Mutating a nanobody against a bacterial polyketide cyclase

The target is a bacterial polyketide cyclase: MSRIIRRTFVAAPADLVWELLQDFAQWHPRLSIYSGGPEADADIVVSVQSQDDETRTLTYTMPEPPFPITNDRASVQVQAFSDTTCHVEWSAEFESDPGIIHLLEDQLGDDVFKLALDRLATAAHERQAADVAAAASASA

The starting nanobody, numbered sequentially along the chain, is: QVQLQESGGGLVQAGGSLRLSCAASGSDVSNRWMGWYRQAPGKQREFVAISRLSQIMQAGSVKGRFTISRDNAKNTVYLQMNSLEPEDTAVYYCNVYIGQRQYWGQGTQVTVSA

In silico complex, binder last:
């Protein structure tokens, strides 16, 4: 069993980021039609296995993985760091040939998970800035 | 269910070349990872090269000597093997990933004589 993990800091509240993740496929570069993802890879289907609002964790599998892997299980979790900040972790466990795993660190870890996290963080920062601006206007 | 048929194996002298073919039937494999593994006597099966659409992954030990290609219209993957060495002697297996499973051909023997 192999594991790939990527993690990022987000300057937005955990609940805001968790709300954005309710449409998690929008952030995944191999699933999102809005990202202009690879044409052949954009037809990939995921199966959501669980969603836990208390731990802010969503788990899924891919019945037809776009990588040479089997028995995959992926998760994304939002971990509060302060009232206005959090960390997000995107990970997968799977079976793969040992000779392939090194290639997957770049192609799955960096090209998918890190990119998805960067997109999510960008959207979260934009939403947080809008919320702050709206609150300031209401106070003025 | 997908079936894989390898061909092109045989006996060759060191420095020579062979081209392996693997035709798939029973499923369209054009968007699947498909390619080649090998198993030498007394060793574990090892990854050689696989391809999906235009993407390629290959083992460092065969880089520059082996080239994987595919013809999706024929539902077929190829392995061009150049500069063959005795340590390339193995049974070469065709493989494809479909869903959550791997499917294997029966293998074709490649023997490289000194």

All structures and binding outcomes here are computed predictions, and none has been measured.

The first mutant is G99→L in CDR3, where the glycine backbone hydrogen bonds to target E64. It scores below the parent sequence, the best design so far. Leucine rests against E64 but the hydrogen bond is gone, perhaps because that bond needs a backbone shape that glycine adopts more easily.

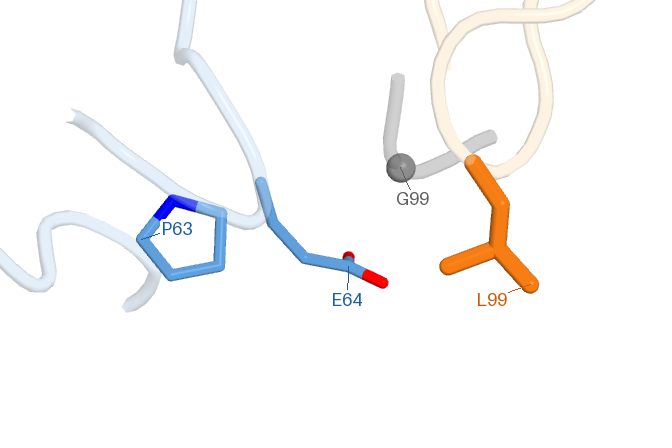
G99→L, with the old residue in gray, the new one in orange, and target P63 and E64 in blue. Throughout, dashed lines are the polar contacts of just the one model drawn; a bond that most other predictions lack is treated as absent in the text.

Next door, I98→V shortens a side chain that only grazes target E64. This one scores level with the parent sequence and is not kept. Valine makes no lasting contact, so the missing methyl group probably contributed little.

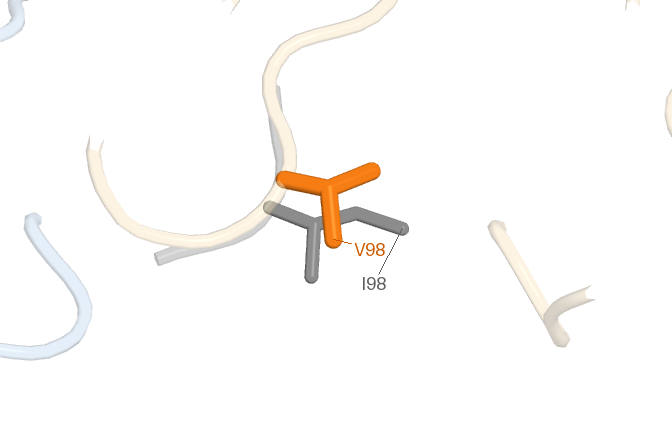
I98→V, with no target residue near enough to be drawn.

In CDR2, M57→S replaces a methionine that lies against target P68, L103 and Q107. The mutant scores below the parent sequence. The nanobody docks differently, with serine hydrogen bonding to the backbone of the target's G99. A small polar group likely cannot replace the long, greasy side chain that bridged a target loop and helix.

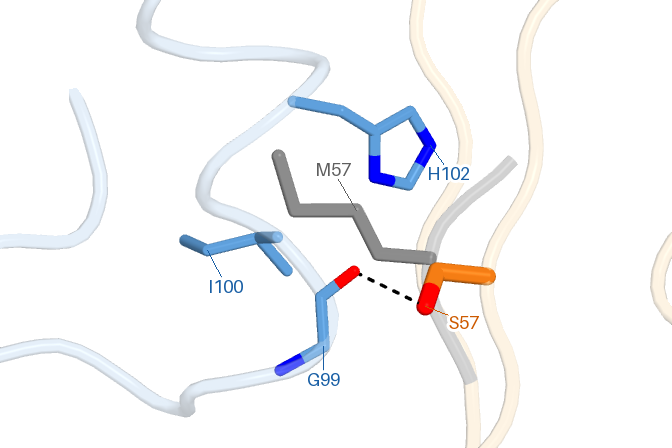
M57→S, with the old binder overlaid on the new pose near target G99, I100 and H102.

Y97→H/G99→L changes both the CDR3 tyrosine that sits on target P68, I69 and T70 and the glycine that bonds to target E64. Together they score far below the parent sequence. No reliable docking is predicted, leaving no new contacts to read. Since G99→L alone costs less, histidine seems to add to the damage, possibly by being too polar for this patch.

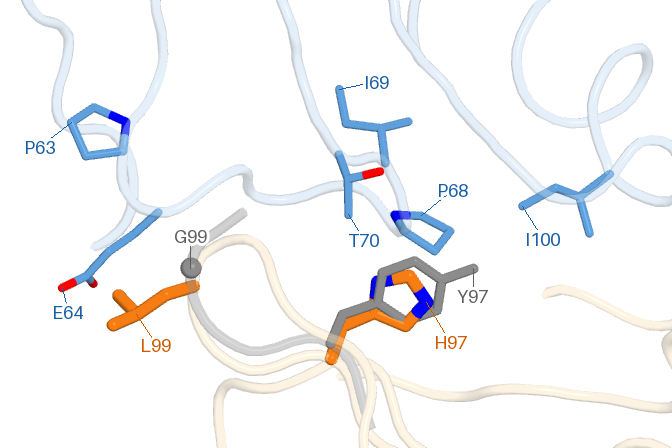
Y97→H/G99→L near target P63, E64, P68, I69 and T70.

R52→T/Y97→F removes a CDR2 arginine close to the like-charged target R30 and takes the hydroxyl off the ring touching target P68, I69 and T70. The pair scores far below the parent sequence, and the binder's placement becomes uncertain. Neither mutation is tested alone, so the loss cannot be assigned to either.

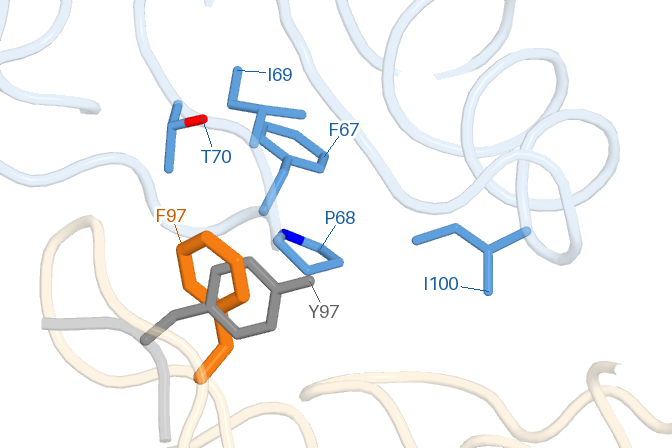
Y97→F among target F67, P68, I69, T70 and I100.

Q100→P replaces a CDR3 glutamine that hydrogen bonds to target D72 and the backbones of M62 and N71, while leaning on T70. It scores below the parent sequence. Proline only brushes target P63 and T70, and its inability to donate hydrogen bonds is a likely reason for the drop.

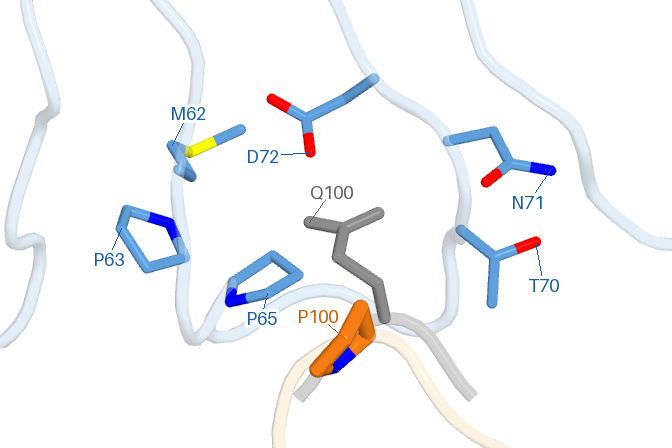
Q100→P beside target M62, P63, T70, N71 and D72.

In CDR1, N31→Y enlarges an asparagine with no regular target contact. The result scores about even with the parent sequence, which stays as it is. Tyrosine finds no stable partner either, so its extra surface apparently goes unused.

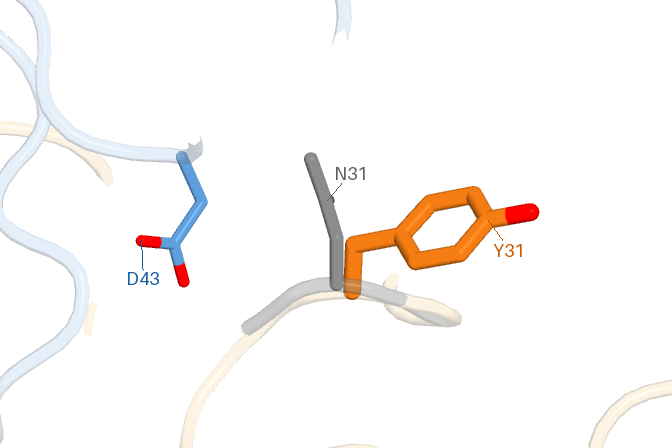
N31→Y and target D43.

N31→T puts a small, branched residue at the same noncontacting position. It too scores on a par with the parent sequence and is set aside. Threonine also stays clear of the target, consistent with a position outside the interface.

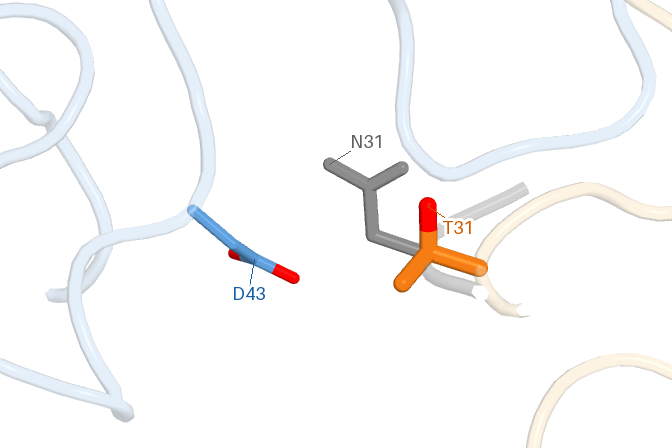
N31→T and target D43.

G99→R brings a positive charge to the binder position whose backbone bonds to target E64. This scores below the parent sequence. Arginine lies along E64 and forms a salt bridge with it, and binder Q100 picks up contact with target P65. As with leucine, though, the backbone bond disappears, suggesting that glycine's loop geometry is worth more here than added side chain contacts.

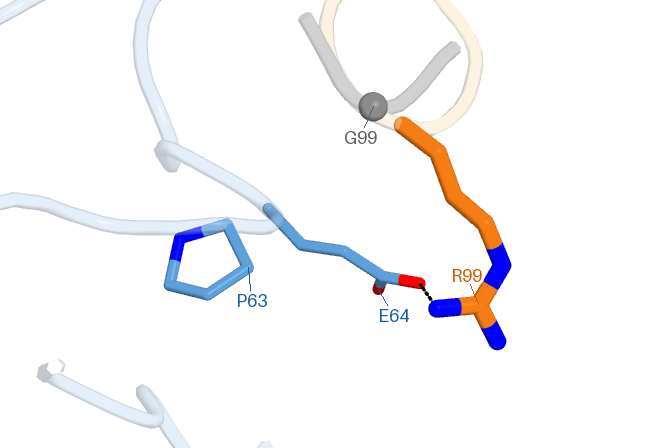
G99→R next to target P63 and E64.

V29→L/Q55→E alters a CDR1 valine with no persistent contact and a CDR2 glutamine that just reaches target R30. The mutant scores above the parent sequence and takes its place, so both mutations carry forward. L29 remains out of contact, while E55 forms a salt bridge with R30. That charge pair is the likelier explanation, although the two mutations are never separated.

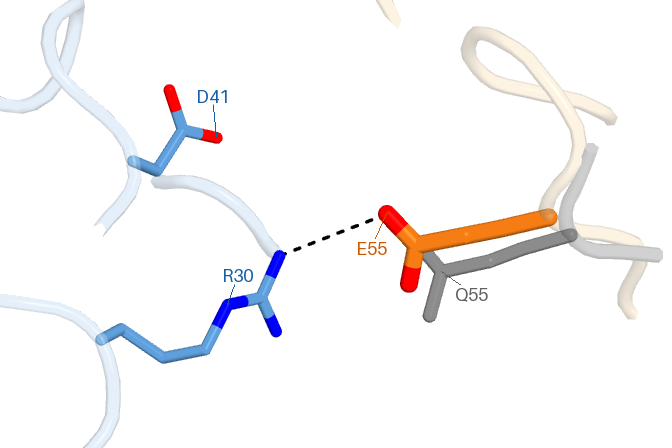
Q55→E with target R30 and D41.

On this new background, Q58→K changes a CDR2 glutamine at the fringe of target L103. It scores much the same as the parent sequence and is not retained. Lysine skims L103 just as lightly, and its charge appears to find no partner.

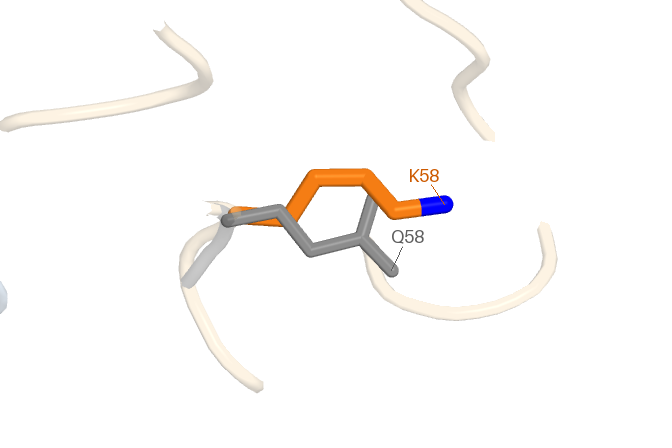
Q58→K, with no target residue within drawing distance.

W33→Y swaps out the CDR1 tryptophan that covers target P66, F67 and P68 and hydrogen bonds to the P66 backbone. It scores far below the parent sequence, with no dependable binding arrangement. Tyrosine is also aromatic and can donate a hydrogen bond, but it probably cannot match both the breadth of the indole and the position of its NH.

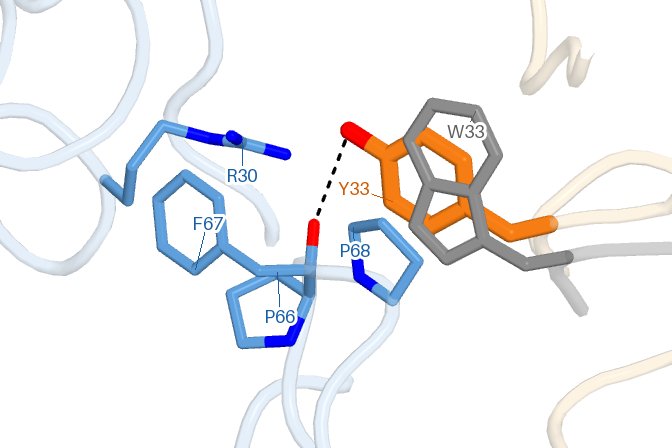
W33→Y with target R30, P66, F67 and P68.

R32→S removes the CDR1 arginine that forms a salt bridge with target E64. The mutant scores below the parent sequence. Serine holds no contact, and the bridge from binder E55 to target R30 vanishes too, so R32 may help seat the wider interface.

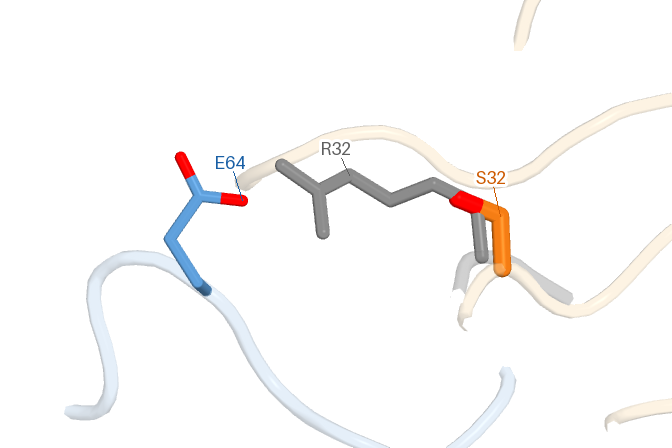
R32→S opposite target E64.

N31→Y returns, now alongside L29 and E55, with the asparagine still making no regular contact. This time it scores below the parent sequence. Tyrosine again fails to engage the target, and the contacts do not explain the difference.

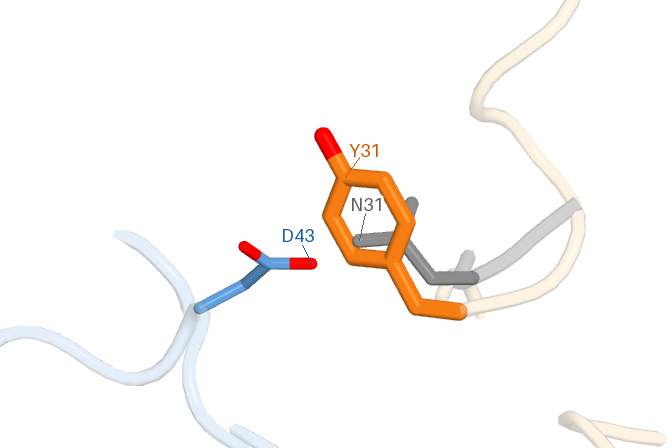
N31→Y shown with target D43.

Q100→R replaces the glutamine that now hydrogen bonds to the backbones of target M62, N71 and D72, plus the D72 side chain. It scores below the parent sequence. Arginine touches target P63 and N71, keeps a bond to the D72 backbone and makes a salt bridge with D72. The backbone bonds to M62 and N71 are lost, however, and the shorter amide likely fits this loop better.

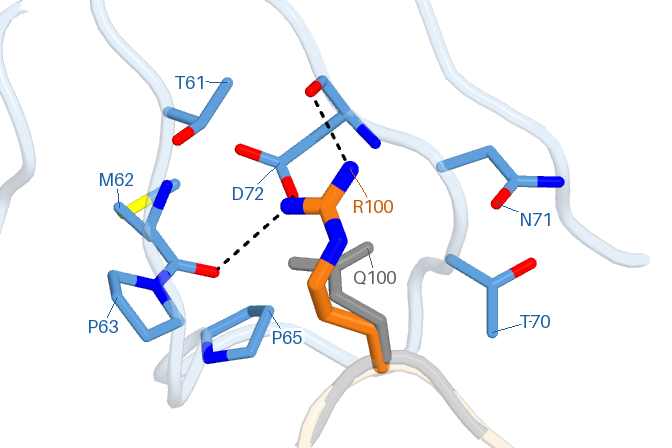
Q100→R among target M62, P63, T70, N71 and D72.

G99→K/Q100→Y changes the glycine bonded to target E64 along with the glutamine bonded to target M62, N71 and D72. This combination scores far below the parent sequence and yields no trustworthy complex. That agrees with the earlier losses at both positions, though each mutation's share is unknown.

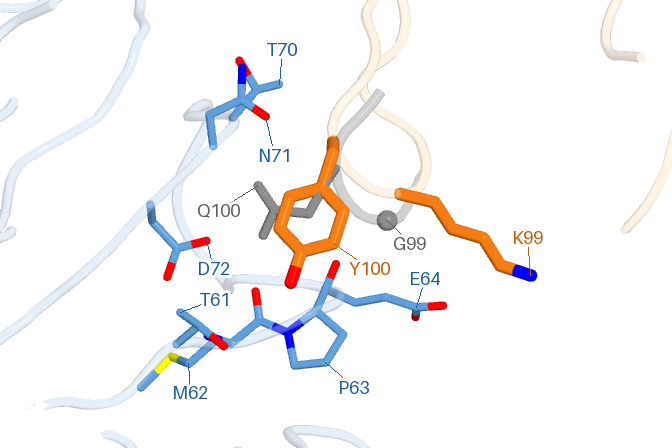
G99→K/Q100→Y near target M62, P63, E64, N71 and D72.

R32→D reverses the charge of the residue paired with target E64. It scores far below the parent sequence. Aspartate makes no lasting contact, and binder E55 again loses target R30. The drop is larger than with serine, plausibly because repulsion from E64 adds to the lost attraction.

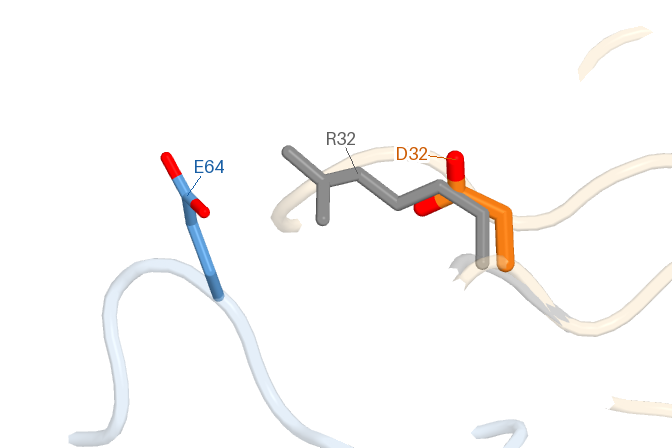
R32→D opposite target E64.

Y97→L puts an aliphatic side chain in place of the ring resting on target P68, I69 and T70. The mutant scores above the parent sequence and is kept. Leucine touches only P68. Binder Q100 gains a hydrogen bond to the target P63 backbone but loses those to the M62 backbone and D72 side chain, and binder G99 loses its bond to target E64. The contacts alone do not explain the gain, though a compact nonpolar residue may let CDR3 settle more comfortably.

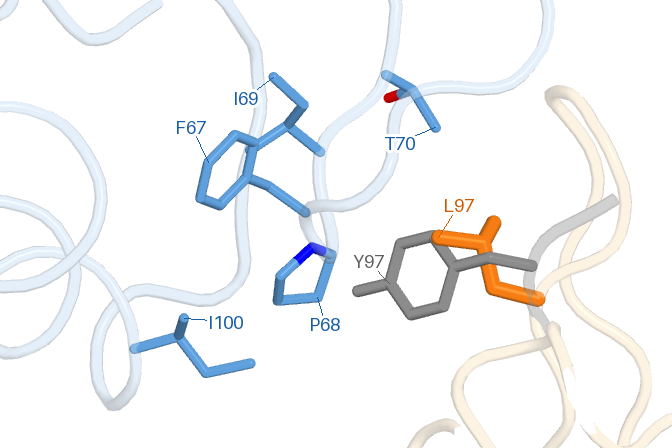
Y97→L among target F67, P68, I69, T70 and I100.

The best design overall carries V29→L/Q55→E/Y97→L. It scores far above the starting nanobody, and its interface is predicted with moderate confidence. Its sequence is: QVQLQESGGGLVQAGGSLRLSCAASGSDLSNRWMGWYRQAPGKQREFVAISRLSEIMQAGSVKGRFTISRDNAKNTVYLQMNSLEPEDTAVYYCNVLIGQRQYWGQGTQVTVSA

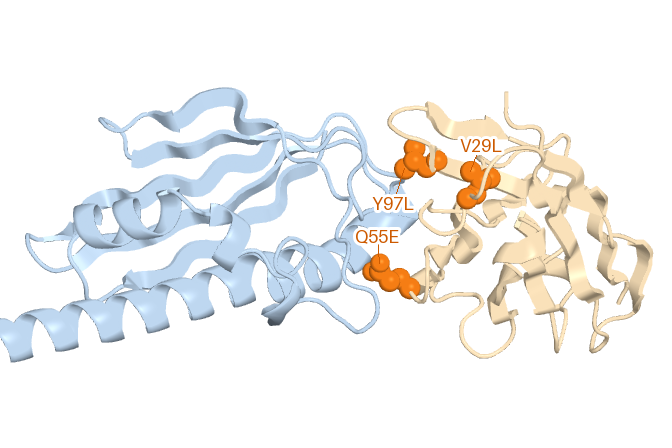
The final complex, with the target in pale blue, the binder in pale orange and the mutated side chains as orange spheres.

The predictions favor a binder that covers the target's P66 to P68 loop with nonpolar side chains. Binder W33 supplies a broad ring and a hydrogen bond to the target backbone, while I50, M57 and L97 gather around target P68. Keep tryptophan at 33 and a long hydrophobic residue at 57, and prefer leucine to tyrosine at 97. The binder's framework contributes too, with F47 against target G99, I100 and L103 and Y37 against target D97, although neither is varied here.

Around that patch, the predictions favor binder R32 facing target E64 and, with the caveat that it arrives alongside L29, binder E55 facing target R30. Binder R52 also sits near R30, but in the final model it pairs with target D41 and touches P66, so the like charge alone is poor grounds for removing it. CDR3 does best with glycine at 99 and a hydrogen bonding glutamine at 100, while mutations at 31, 58 and 98 offer no predicted gain. Avoid an acid at 32, smaller polar replacements at 33 or 57, proline at 100, and bulky residues at 99 or 100, even when they bring a new salt bridge.